# Side chains at the interface of a cyclase minibinder

The starting design is an 81-residue minibinder that lies against its target, a cyclase, mainly along the binder's second helix.

Target sequence: MATLHIEHSIVDFPLWRAAFGRFAEARRRAGVRAHHVSRPAGDPHYVVVDLEFGSVPEAEAFRTFLAHEVWSTREKSPALAGSPRTLILEPADEDH

Starting design: PTLREISEEIMAAFMEAYMAFMSEVARLRRENGGGELEEELRRAAEIAEKIFDLFMALMYELYVTITKLEAKERARKGNGN

Backbone model:
Amino acid sequence: MATLHIEHSIVDFPLWRAAFGRFAEARRRAGVRAHHVSRPAGDPHYVVVDLEFGSVPEAEAFRTFLAHEVWSTREKSPALAGSPRTLILEPADEDH
Amino acid sequence: PTLREISEEIMAAFMEAYMAFMSEVARLRRENGGGELEEELRRAAEIAEKIFDLFMALMYELYVTITKLEAKERARKGNGN
């Protein structure tokens, strides 16, 4: 299991939410099994997205696609208000 | 030009056309003022958004395929050198 963690500034959450919804099929084909959208308390111009994948390679492929083909295109658009920060996360192996 | 470069041109051309289409739909909806064309204009925007979703999904698959091709080409050239 791997999680692609994405966070970035946004101009407007309703506009961001609509744009996020327009990538539903792309997420499904990339192997995203579930997603979670959060916002920092008290900051309406920031979003945190966690995308769950079955594997690290799948998460890496989707991140690379977003960075090279989507976010680079979107940087000229008012919907994205800064550079995304990303992490690819695995469960910590310390249950005991 | 490489397949990578051409695929980037496909993305750019689509985005330009898509943005122009959605902008014109928005203009017509303002001009229509909720009149008799409202349903058709709403449906046109809805269909265009579905096209966008499918286009981006297929561009992802193409991106992955070209990445695999490039890796195989590098391996071949390394063996041929």
């Amino acid at each position: 299991m791997a999680t692609l963690h994405i966070e970035h500034s946004i101009v407007d959450f309703p506009l961001w939410r609509a744009a996020f919804g327009r990538f539903a099929e792309a997420r499904r084909r990339a192997g995203v099994r579930a997603h979670h959208v959060s916002r920092p308390a008290g900051d309406p111009h920031y979003v945190v997205v966690d995308l769950e994948f079955g594997s690290v390679p799948e998460a890496e492929a989707f991140r690379t696609f977003l960075a090279h083909e989507v976010w680079s295109t979107r940087e000229k658009s008012p919907a994205l208000a800064g550079s995304p920060r990303t992490l690819i996360l695995e469960p910590a192996d310390e249950d005991h | 030009p490489t397949l990578r470069e051409i695929s980037e041109e496909i993305m750019a051309a689509f985005m330009e056309a898509y943005m122009a289409f959605m902008s014109e739909v928005a203009r017509l909806r303002r001009e229509n003022g909720g009149g008799e064309l409202e349903e058709e204009l709403r449906r046109a925007a809805e269909i265009a958004e579905k096209i966008f979703d499918l286009f981006m999904a297929l561009m992802y698959e193409l991106y992955v395929t070209i990445t695999k091709l490039e890796a195989k080409e590098r391996a071949r050239k390394g063996n041929g050198n």

All structures and binding effects here come from computational prediction, not from experiments.

On that helix, binder Phe52 and Met56 rest against target Phe23, while Tyr60 and Tyr63 meet target Phe65 and its neighbours. Binder Asp53 hydrogen-bonds to the target's backbone, and Glu61 forms a salt bridge with target Arg29. Every swap is made in the binder, starting from the running best.

## The edge at target Arg22

Swapping glutamate 49 to aspartate improves predicted binding. Both acids touch target Arg22 from the second helix, but with the shorter one, binder Asp53 also meets target Ala24, suggesting a closer fit. This variant becomes the running best.

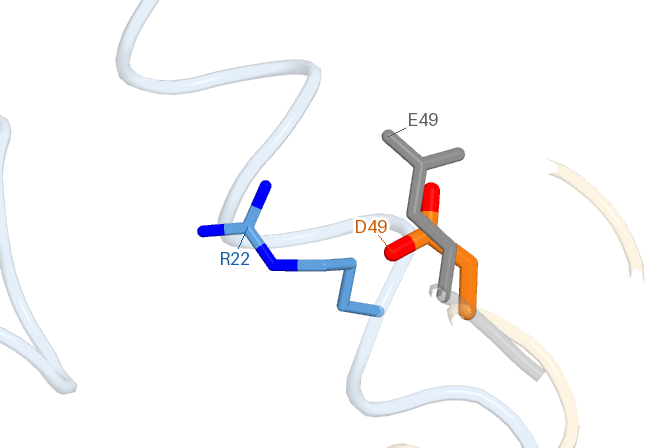
Glutamate 49 (gray) to aspartate (orange), with target Arg22 (blue). Here and below, any dashes link polar atoms that lie close in one sampled model; the text counts only contacts that most of the models share.

## The target's Glu75 loop and Phe65 helix

With methionine 15 to glutamate, the design ranks far worse. From the first helix, methionine lies against target Glu75 and Lys76, whereas the variant has no reliable placement. Lost packing and repulsion from Glu75 may both contribute.

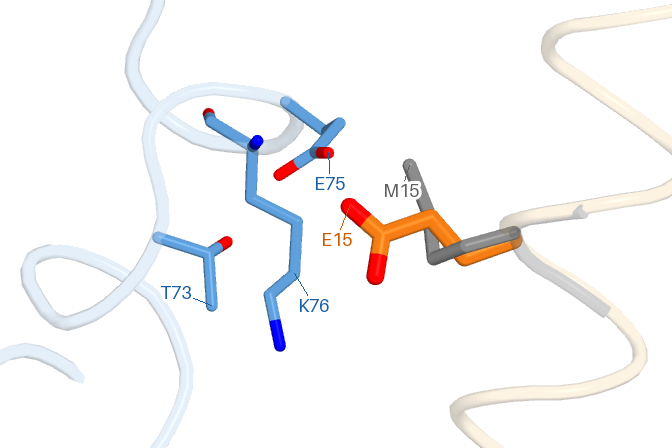
Methionine 15 to glutamate, overlaid on the earlier pose, with target Thr73, Glu75 and Lys76.

Changing tyrosine 63 to glutamine greatly reduces predicted binding. The tyrosine spans target Thr64, Phe65, His68 and Glu69 and hydrogen-bonds to His68. Glutamine probably cannot cover that surface, and the binder's position becomes uncertain.

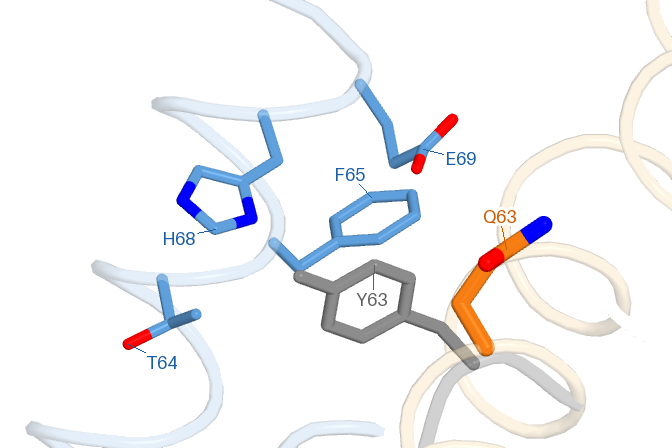
Tyrosine 63 to glutamine, overlaid on the earlier pose, with target Thr64, Phe65, His68 and Glu69.

Methionine 19 to leucine leaves predicted binding essentially unchanged. Either hydrophobic side chain reaches target Glu75 from the first helix, and methionine stays.

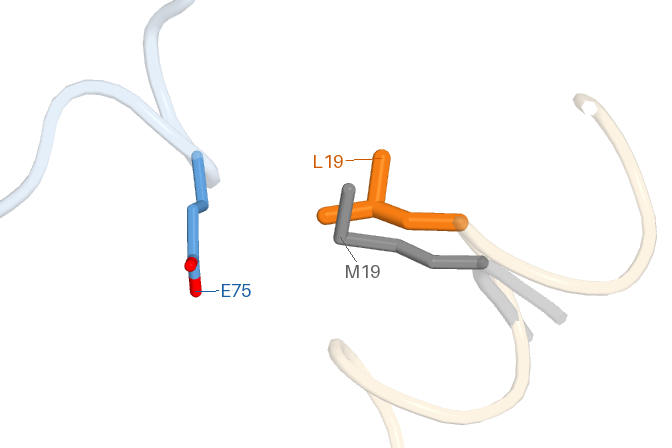
Methionine 19 to leucine, with target Glu75.

## The binder's tail

The variant with asparagine 79 to lysine ranks about the same and is not kept. At this far end of the second helix, neither residue makes lasting contact with the target.

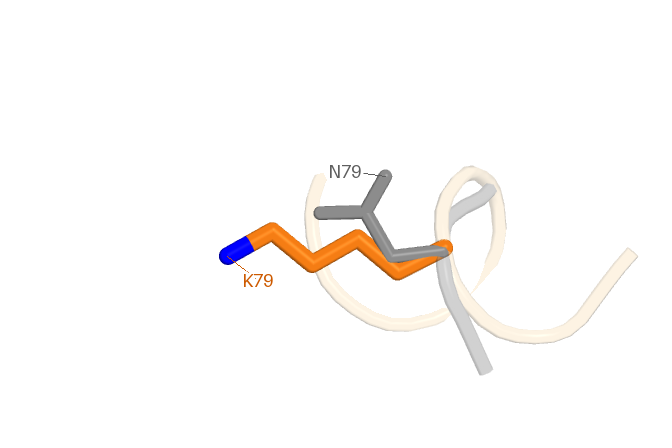
Asparagine 79 to lysine, with no target residue near enough to show.

## Around target Glu69 and Phe65

Glutamate 8 to aspartate weakens the modelled interaction. The glutamate, on the first helix, sits near the like charge of target Glu69. Aspartate keeps that charge, yet the variant finds no dependable pose, which the contacts do not explain.

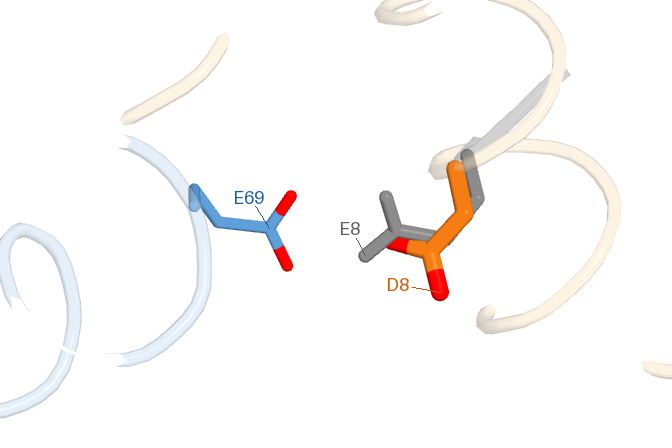
Glutamate 8 to aspartate, with target Glu69.

Taking glutamate 8 to alanine makes little difference to predicted binding. The like-charge pairing with target Glu69 disappears, as does binder Leu54's contact with target Glu25. The acid seems neither necessary nor very costly, and the running best retains Glu8.

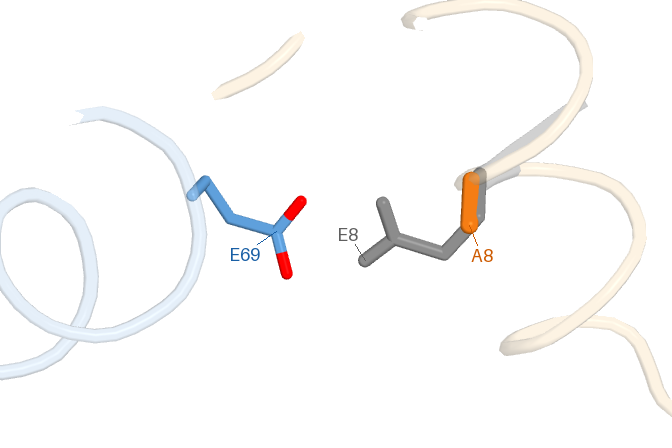
Glutamate 8 to alanine, with target Glu69.

The swap of methionine 59 to arginine is expected to give a much weaker binder. Methionine only grazes target Phe65 from the second helix, but with arginine no convincing complex emerges. A positive charge may be hard to accommodate beside this aromatic surface.

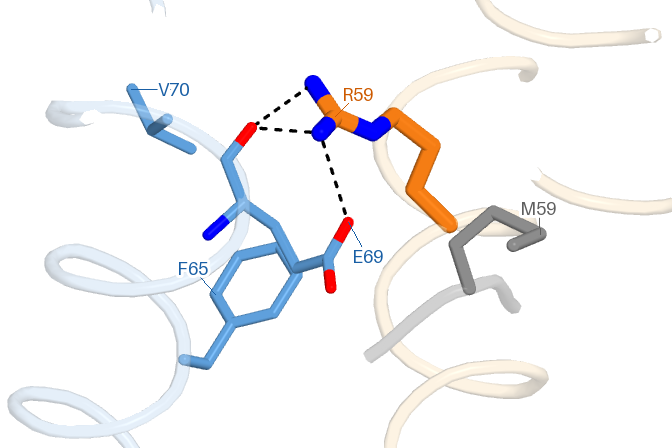
Methionine 59 to arginine, with target Phe65, Glu69 and Val70.

Together, methionine 56 to glutamate and tyrosine 60 to isoleucine rank far worse. In the running best, Met56 contacts target Phe23 and Lys76, while Tyr60 lies against target Ala30, Ala61, Phe62 and Phe65. The variant cannot be placed with confidence. Burying an acid, losing a broad ring, or both could be responsible.

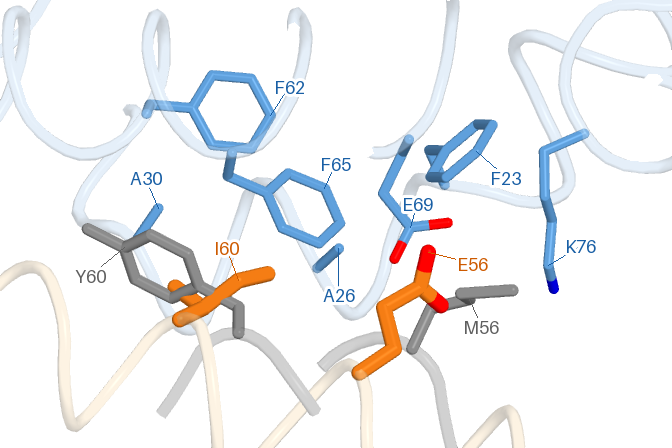
Methionine 56 to glutamate and tyrosine 60 to isoleucine, with target residues including Phe23, Phe62, Phe65 and Lys76.

## Across the target's two helices

Alanine 57 to glycine makes the modelled interaction much stronger. Alanine presses against target Glu25, Ala26 and Arg29, which glycine merely brushes. Binder Leu58 and Tyr60 now reach target Arg29, although Asp53 loses contact with target Phe23. Glycine usually destabilizes helices, but removing the methyl group here may let its neighbours settle closer. This variant is the new running best.

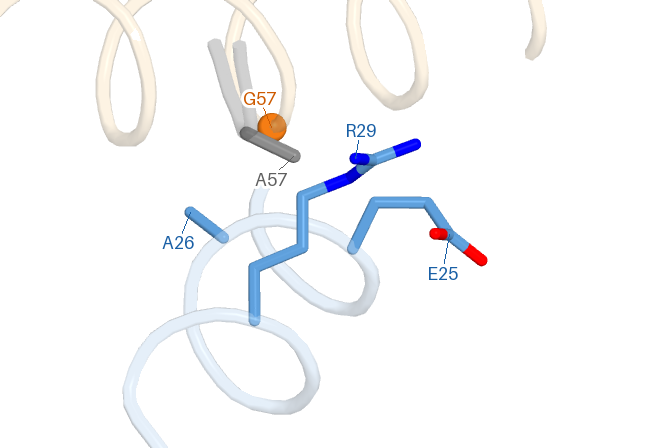
Alanine 57 to glycine, with target Glu25, Ala26 and Arg29.

Predicted binding is reduced by tyrosine 63 to methionine. The ring's broad packing and its hydrogen bond to target His68 give way to a faint contact with target Glu69. As with glutamine, a flexible chain appears to be a poor substitute for this ring.

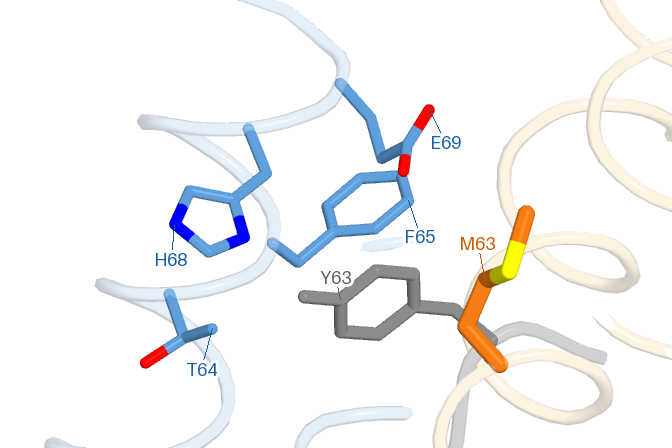
Tyrosine 63 to methionine, with target Thr64, Phe65, His68 and Glu69.

A variant combining leucine 54 to aspartate with glycine 57 to aspartate ranks far worse. Both positions face target Glu25, and with the acids present the pose is unreliable. Charge repulsion is plausible, as is crowding at position 57, but the two swaps' effects cannot be separated.

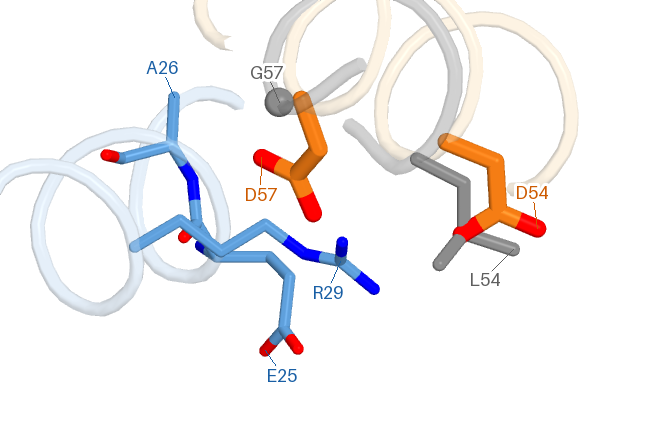
Leucine 54 to aspartate and glycine 57 to aspartate, with target Glu25, Ala26 and Arg29.

## Target Lys76 and the aromatic patch

Pairing methionine 11 to aspartate with methionine 59 to tyrosine is expected to make a stronger binder. On the first helix, position 11 trades packing against target Lys76 for a salt bridge to it. Where Met59 skimmed target Phe65, Tyr59 rests against both Phe65 and Glu69 and hydrogen-bonds to the latter.

There are possible costs: binder Asp11 and Asp53 lie near the like charges of target Glu69 and Glu25, respectively, and Tyr63 loses touch with target Thr64. Both swaps enter the running best, though neither can be credited alone.

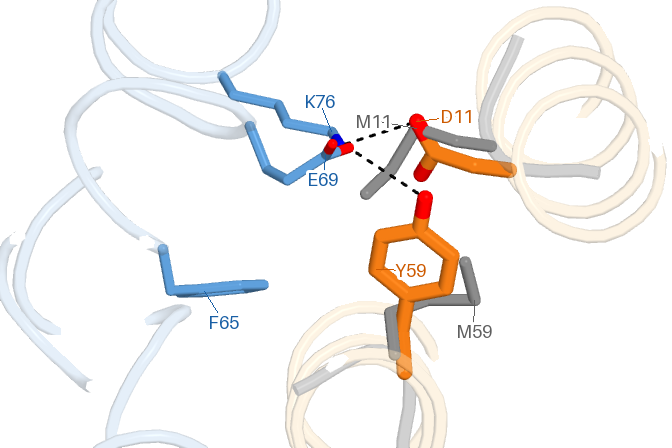
Methionine 11 to aspartate and methionine 59 to tyrosine, with target Phe65, Glu69 and Lys76.

The modelled interaction gets much weaker with tyrosine 60 to methionine. Methionine keeps contact with target Arg29, Ala30 and Phe65 and adds Ala26, but no longer reaches Phe62. Binder Asp53 also loses its like-charge pairing with target Glu25. The ring's fit against the target's phenylalanines probably matters more than that relief.

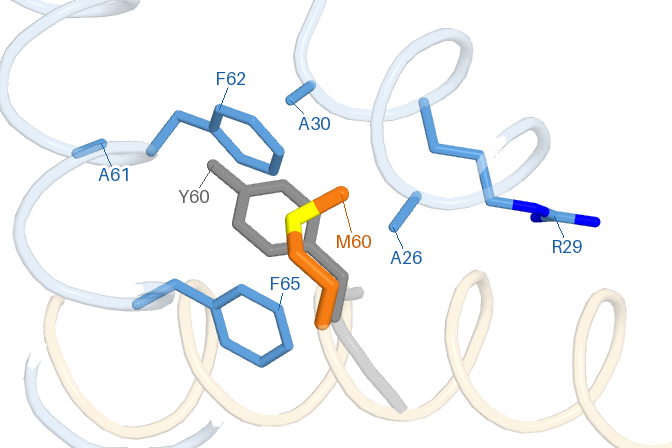
Tyrosine 60 to methionine, with target Ala26, Arg29, Ala30, Ala61, Phe62 and Phe65.

## Polar contacts along the target's Arg29 helix

After the swap of glutamate 61 to glutamine, predicted binding is about the same. A hydrogen bond replaces the salt bridge to target Arg29 and the packing persists, so a neutral polar partner seems sufficient. Glu61 stays.

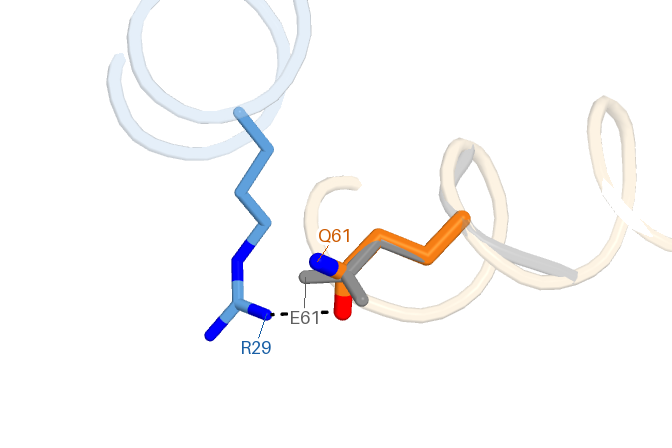
Glutamate 61 to glutamine, with target Arg29.

Aspartate 53 to tryptophan sharply reduces predicted binding. Tryptophan still touches target Arg22, Ala24 and Glu25, but the hydrogen bonds to the backbone of Ala24 and Glu25 vanish, and binder Asp49 parts from target Arg22. Aspartate is well suited to exposed backbone NH groups near the start of a helix, a role that bulk apparently cannot replace.

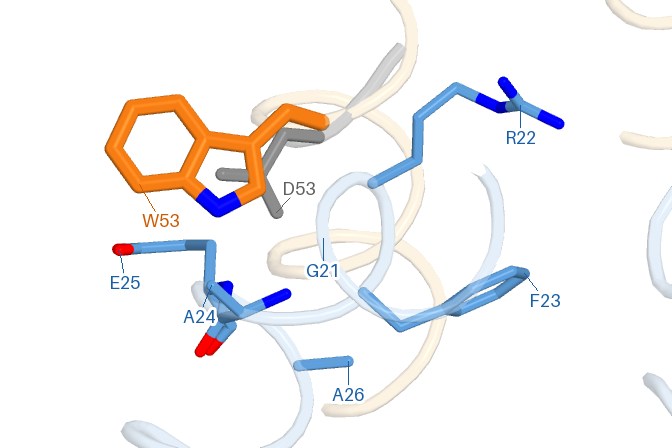
Aspartate 53 to tryptophan, with target Gly21 through Ala26.

## The whole interface

The overall best design carries glutamate 49 to aspartate, alanine 57 to glycine, methionine 11 to aspartate and methionine 59 to tyrosine. It ranks far better than the start, and its interface is predicted with confidence.

Final design: PTLREISEEIDAAFMEAYMAFMSEVARLRRENGGGELEEELRRAAEIADKIFDLFMGLYYELYVTITKLEAKERARKGNGN

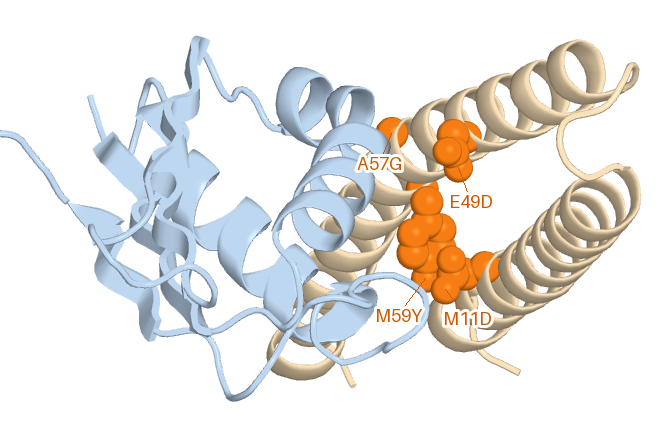
The final complex, with the target pale blue, the binder pale orange and side chains that differ from the start as orange spheres.

Against this target, the predictions favor a binder with tyrosines at 60 and 63 covering the surface around target Phe65, aspartate at 53 bonding to the target's backbone, and methionine at 15 against the target's loop. They prefer glycine to alanine at 57 and aspartate to glutamate at 49, and they favor Asp11 and Tyr59 as a pair. There is some latitude for alanine at 8, leucine at 19, glutamine at 61 and lysine at 79.

The predictions disfavor giving up the rings at 60 or 63, as well as tryptophan at 53, arginine at 59, glutamate at 15 and aspartate at 8. The same holds for Glu56 combined with Ile60, and for paired acids at 54 and 57. Overall, they favor preserving the hydrophobic and aromatic packing and placing new charges only where a polar partner is within reach.